Engineer: The target is phosphoenolpyruvate carboxykinase from Pseudomonadota.

Target sequence: MKIYSSDKSELMQVSAIERDGNDLVIKGKVFGTMPMSARLKPQEARAALKLLSPRLILFLLTLPFRKG

Starting minibinder: SESEEAAEVVLKGIIGIAVVSTLGRQGYAEFAVRAARMFVDILRDMARESRSPDVKELATSLANIVARIGEEIEEKARRQ

Co-folded model of the target and the binder:
Amino acid sequence: MKIYSSDKSELMQVSAIERDGNDLVIKGKVFGTMPMSARLKPQEARAALKLLSPRLILFLLTLPFRKG
Amino acid sequence: SESEEAAEVVLKGIIGIAVVSTLGRQGYAEFAVRAARMFVDILRDMARESRSPDVKELATSLANIVARIGEEIEEKARRQ
Repeated sequence: MKIYSSDKSELMQVSAIERDGNDLVIKGKVFGTMPMSARLKPQEARAALKLLSPRLILFLLTLPFRKG
Repeated sequence: SESEEAAEVVLKGIIGIAVVSTLGRQGYAEFAVRAARMFVDILRDMARESRSPDVKELATSLANIVARIGEEIEEKARRQ
């Protein structure tokens, strides 16, 4: 999976998304050349969820049941 | 479809949060701020292009989250 910036330069190439304990690990390359394992910790995920509106959280929770 | 747009927004938002936070924890503040700006641009473009009010709000909210993380890293580095 590749993610391109607005100027069509490569921002991120994702090679794997894995679980390590309670962490989500995203492996790939950043800026086209820099290998990295990006880690999302549970406290970061919770902090992000707190910034979403309750209506938006409901939208996300119902998403698998919506007809697209 | 709306479901596919929302899934793509969430995925890119999660990747952005993980990448920027990891770079910040490793002490690469300049790279973290640069990555944050690029992910914010992507998410804001997705918000602009979507015809779904819910997807627009989701993409905008995730862009603001990534932007806040980048700003906190930048401010912390400046205090060093």

Analyst: Every structure and effect on binding here is computed, not measured.

Engineer: What does p.Leu58Phe + p.Ser61Asn do in the binder's third helix?

Analyst: It underperforms the starting design in silico, so that remains our reference, the design each edit builds on. Position 58 trades target Leu60 for Leu52 and Leu56, while Asn61 reaches target Leu51. Neither edit can be blamed alone.

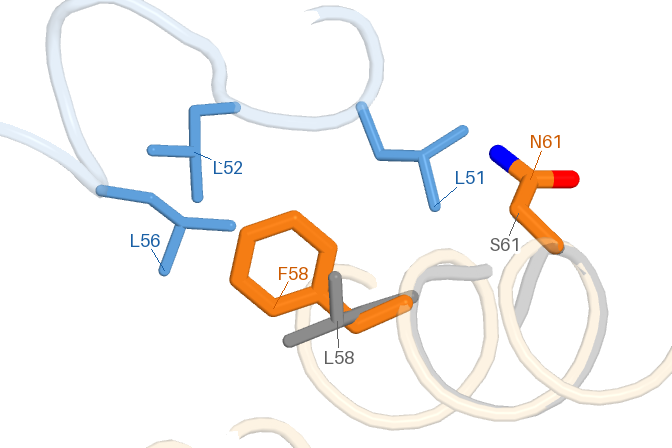
The p.Leu58Phe + p.Ser61Asn edits near target Leu51, Leu52 and Leu56, with old side chains gray, new ones orange and target residues blue. Throughout, dashed lines are the polar contacts of just the one model drawn; some don't hold up in repeat predictions, and the text doesn't count them.

Engineer: And p.Ser21Leu + p.Met38Lys, in the first and second helices?

Analyst: Predicted affinity is higher, and this becomes the reference. Leu21 rests against target Glu44, which serine only grazed. Lys38 keeps methionine's contacts with target Leu11 and Phe31 and adds Ser5. Either edit could be responsible.

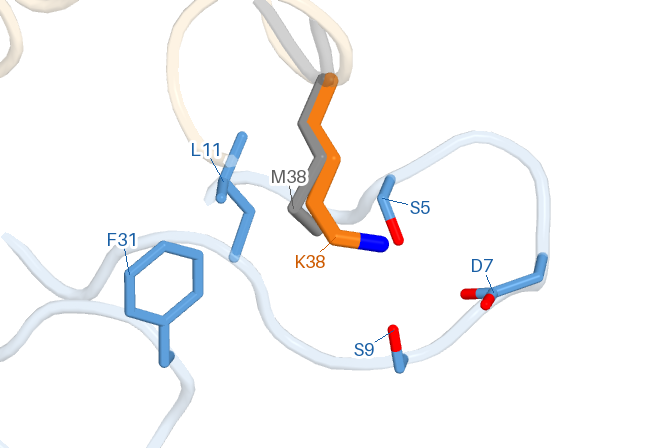
The p.Met38Lys edit beside target Ser5, Leu11 and Phe31.

Engineer: What about p.Ile14Glu + p.Thr22Val, in the first helix?

Analyst: The pair is predicted to be severely damaging, and the binder cannot be placed reliably. Ile14 lay near target Leu24, Ile26 and Leu40, oily surroundings for a charge. Valine lacks the hydroxyl that probably lets Thr22 hydrogen-bond to the target's Arg39 backbone. Both changes may contribute.

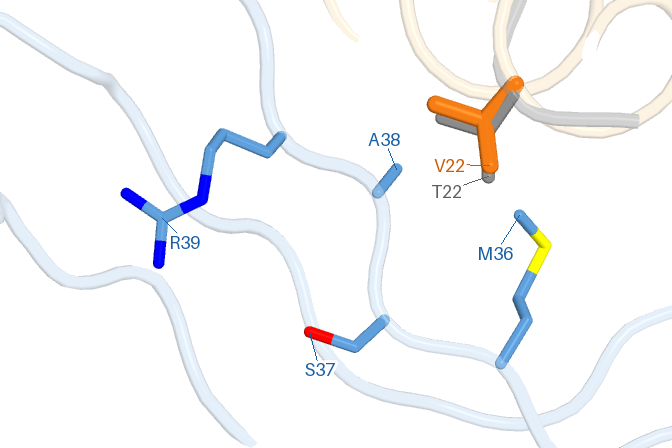
The p.Thr22Val edit with target Met36, Ala38 and Arg39.

Engineer: How does p.Asp41Tyr fare in the second helix?

Analyst: It is predicted to be tolerated, with no real gain, so the reference stays. Tyrosine meets target Ser6 more fully than aspartate did, but losses elsewhere, including binder Asp45's hydrogen bond to that serine, may offset this.

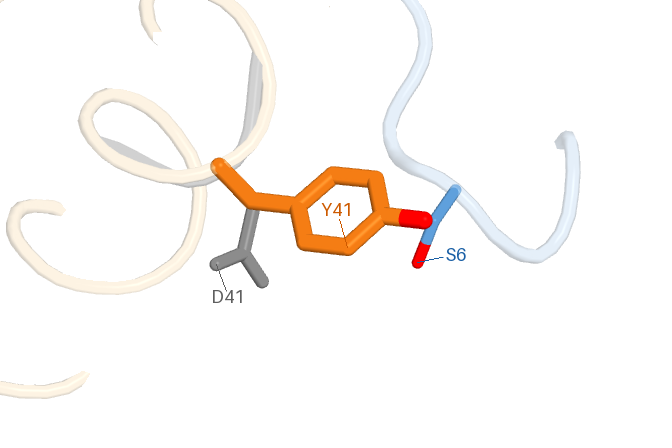
The p.Asp41Tyr edit next to target Ser6.

Engineer: And p.Ile15Met + p.Ile65Tyr, in the first and third helices?

Analyst: Predicted affinity is far lower. Met15 keeps target Met1, Ile3 and Ile26 but loses Met12. Tyr65 adds target Ala47 to Ala48 and Leu51, and binder Glu57 loses its salt bridge to target Arg55. Either side chain may fit poorly.

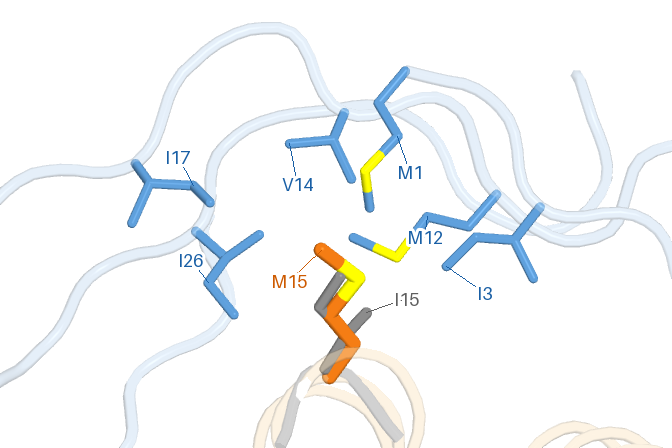
The p.Ile15Met edit among target Met1, Ile3, Met12 and Ile26.

Engineer: What comes of p.Asp41Glu + p.Glu57Leu, in the second and third helices?

Analyst: It roughly matches the reference in silico and is not kept. Glu41 gains fuller contact with target Ser6. Leu57 retains target Leu56 but gives up the hydrogen bond to Ser53 and salt bridge to Arg55, suggesting those links are dispensable or compensated.

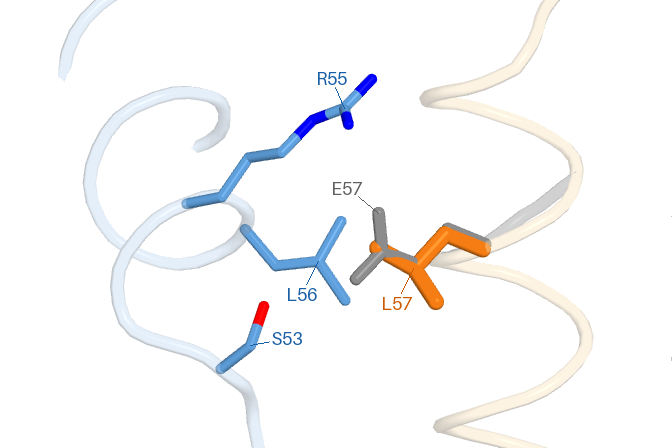
The p.Glu57Leu edit near target Ser53, Arg55 and Leu56.

Engineer: What about p.Leu58Glu?

Analyst: That variant underperforms badly in silico. Leucine lay against target Leu56 and Leu60. Glutamate leaves Leu60 and hydrogen-bonds to the target's Ser53 backbone, while binder Glu2 and Ala6 lose target Phe59. The new bond probably cannot repay putting a charge on a hydrophobic surface.

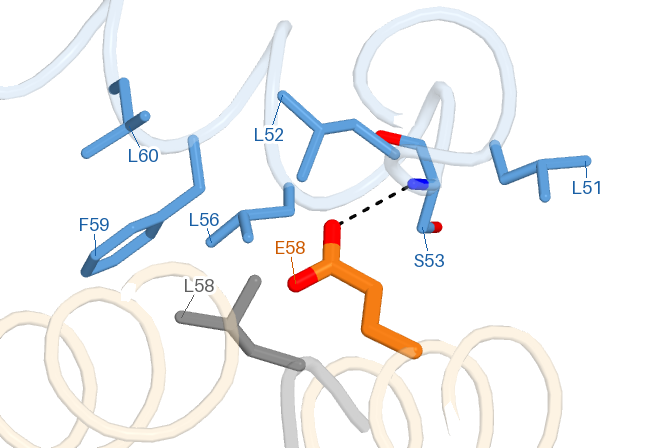
The p.Leu58Glu edit with target Ser53, Leu56 and Leu60.

Engineer: And p.Ile15Glu?

Analyst: It is predicted to be highly damaging. Isoleucine's contacts with target Met1, Ile3, Met12 and Ile26 give way to Val14 alone. This nonpolar patch likely offers a carboxylate nothing to replace the water it would shed.

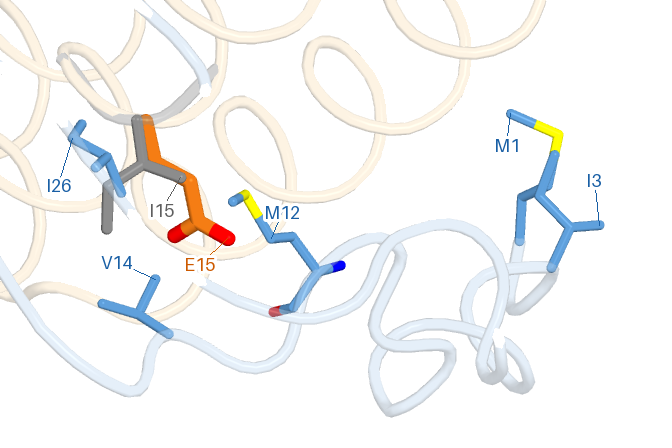
The p.Ile15Glu edit among target Ile3, Met12, Val14 and Ile26.

Engineer: How does p.Ile15Tyr compare with the reference?

Analyst: Predicted affinity is lower. Tyrosine keeps target Met1, Ile3 and Ile26 and adds Val14 and Ile17, but loses Met12, as methionine and glutamate do. The site seems to prefer isoleucine's compact, branched, nonpolar shape.

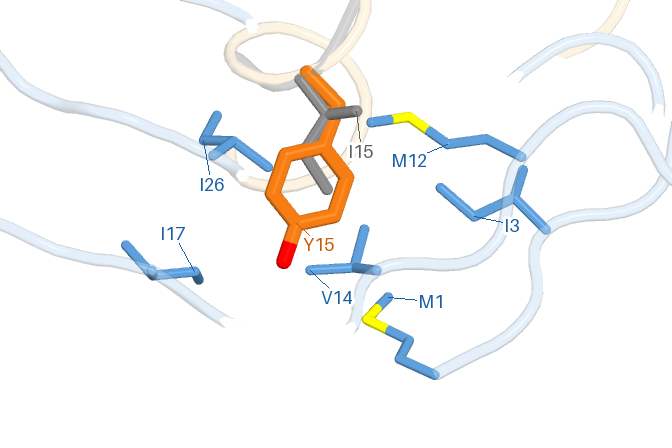
The p.Ile15Tyr edit beside target Met12, Val14 and Ile17.

Engineer: What does p.Ser3Phe do at the start of the first helix?

Analyst: It underperforms in silico. Serine only brushed target Leu63, whereas phenylalanine lies against Leu63 and Pro64. Binder Glu57 loses its hydrogen bond to target Ser53, but the contacts offer no clear explanation.

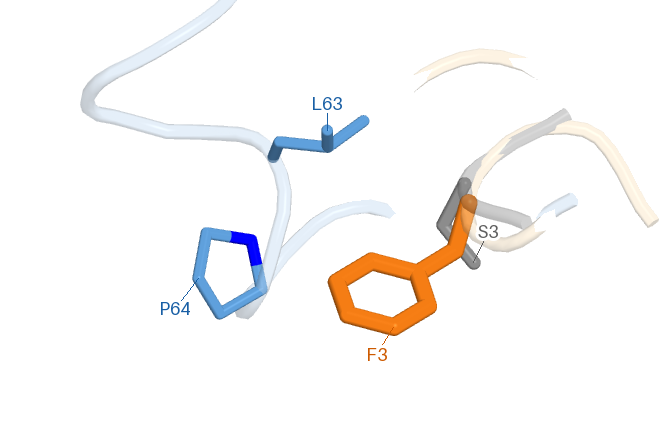
The p.Ser3Phe edit near target Leu63 and Pro64.

Engineer: And p.Ser61Tyr?

Analyst: Predicted affinity is much lower. Serine skimmed target Leu52 and Leu56. Tyrosine engages both, plus Leu51, and hydrogen-bonds to the Ala48 and Leu52 backbones. However, binder Ile65 loses target Leu51, and binder Glu57 its bond to target Ser53. Extra bulk may displace neighbors, which would also fit the Asn61 variant.

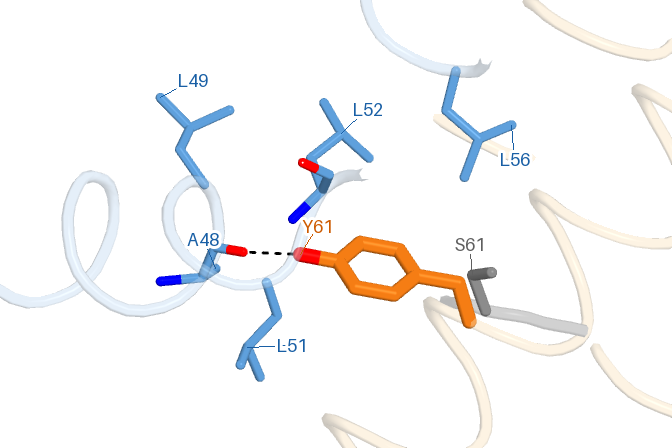
The p.Ser61Tyr edit with target Ala48, Leu51, Leu52 and Leu56.

Engineer: What about p.Arg34Lys + p.Phe39Met, in the second helix?

Analyst: The pair is predicted to be damaging. Position 34 still touches target Phe31, and position 39 still touches target Ile3 and Leu11, though binder Asp45 loses its bond to target Ser6. The original flat groups may pack better, but the two effects cannot be separated.

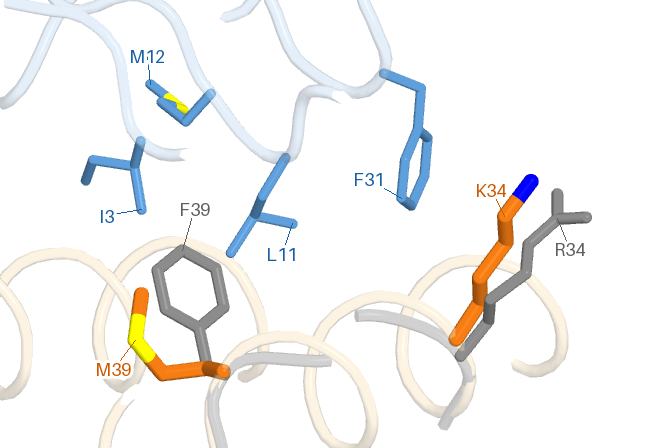
The p.Arg34Lys + p.Phe39Met edits near target Ile3, Leu11 and Phe31.

Engineer: How does p.Leu23Phe fare in the first helix?

Analyst: It outperforms the reference in silico and replaces it. Leucine reached only target Met36, while phenylalanine also meets Val30, Phe31 and Met34. The broader ring plausibly covers this aromatic, methionine-rich patch more completely.

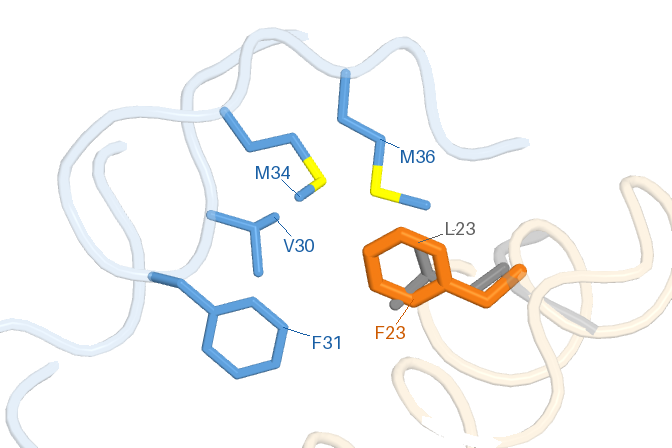
The p.Leu23Phe edit among target Val30, Phe31, Met34 and Met36.

Engineer: And p.Val19Pro, one turn earlier?

Analyst: Predicted affinity is far lower. Proline touches target Met12, Met36 and Ala38 just as valine did, so the likely cause lies in the backbone. Lacking an amide hydrogen, proline tends to distort the interior of a helix.

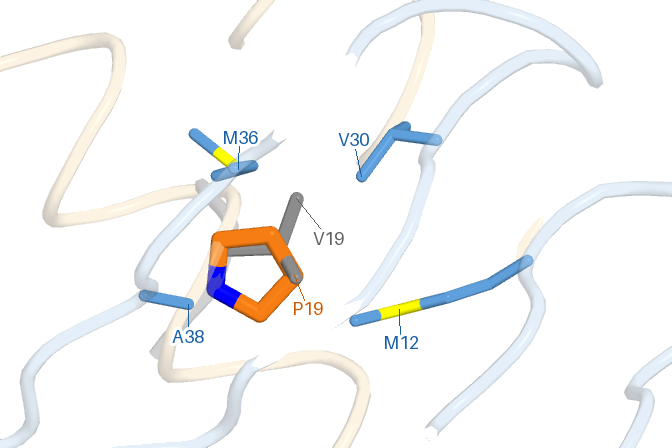
The p.Val19Pro edit beside target Met12, Met36 and Ala38.

Engineer: What does p.Glu2Trp do near the binder's amino terminus?

Analyst: It underperforms in silico. Tryptophan keeps glutamate's contact with target Phe59, adds Leu63, Arg66, Lys67 and Gly68, and hydrogen-bonds to the Lys67 backbone. These gains leave the result unexplained.

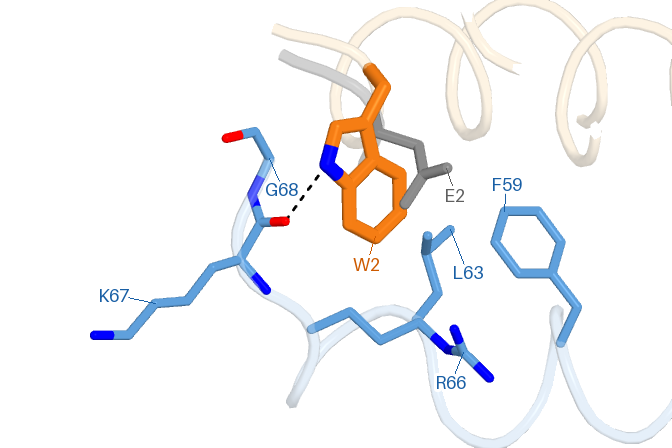
The p.Glu2Trp edit with target Phe59, Leu63, Arg66 and Lys67.

Engineer: And p.Ser3Pro?

Analyst: It is predicted to be advantageous and joins the reference. Proline settles against target Arg66, Lys67 and Gly68, where serine made only glancing contact. A helix's first turn accommodates proline well, so it may steady this end in a way phenylalanine cannot.

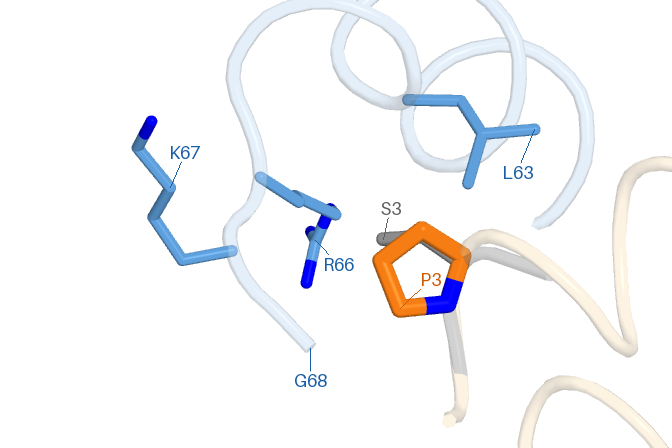
The p.Ser3Pro edit near target Arg66, Lys67 and Gly68.

Engineer: What about p.Glu8Asp, in the first helix?

Analyst: Predicted affinity is essentially unchanged, and the edit is not kept. Neither acid makes lasting contact with the target, which probably explains why.

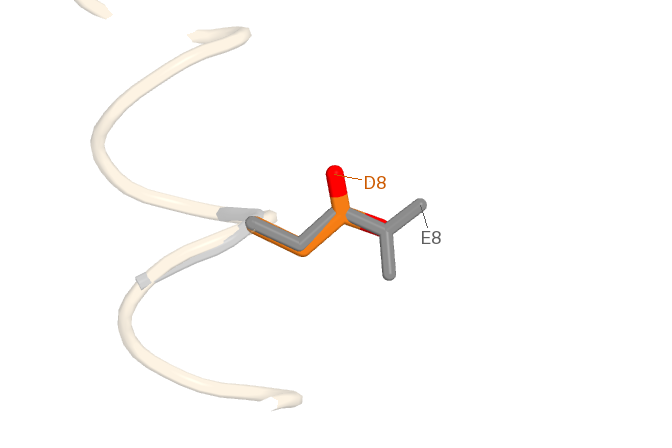
The p.Glu8Asp edit, with no target residue close enough to draw.

Engineer: Which design is best overall?

Analyst: The one carrying p.Ser3Pro + p.Ser21Leu + p.Leu23Phe + p.Met38Lys. It far outperforms the start in silico, with a confidently predicted interface.

Final sequence: SEPEEAAEVVLKGIIGIAVVLTFGRQGYAEFAVRAARKFVDILRDMARESRSPDVKELATSLANIVARIGEEIEEKARRQ

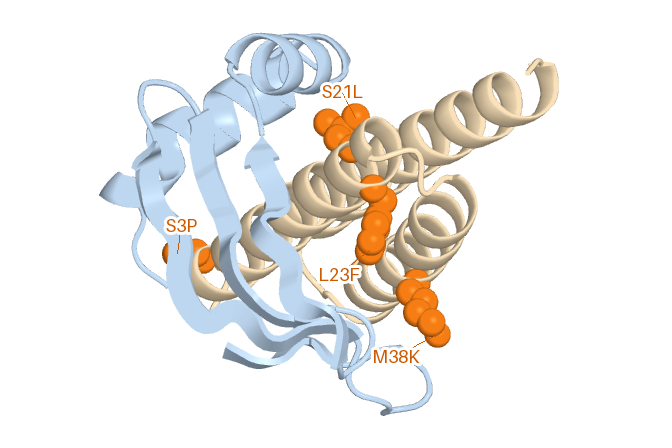
The final complex, with the target pale blue, the binder pale orange and side chains changed from the start as orange spheres.

Engineer: What does this target want from a binder?

Analyst: The predictions favor well-fitted hydrophobic side chains: binder Ile15 and Val19 on the target's strands, an aromatic Phe23 by target Phe31 and Met36, and Leu58 on the helical surface. They also favor proline at binder position 3 and a small residue at 61. Support for binder Ile14, Leu21, hydrogen-bonding Thr22, Arg34, Lys38, Phe39 and Ile65 is less certain, because it comes from paired edits. Positions 8, 41 and 57 appear more permissive.

The predictions disfavor negative charge at binder positions 15 and 58, proline within the helix at 19, and bulky aromatics at 2, 3, 15 and 61, even when those rings touch more of the target.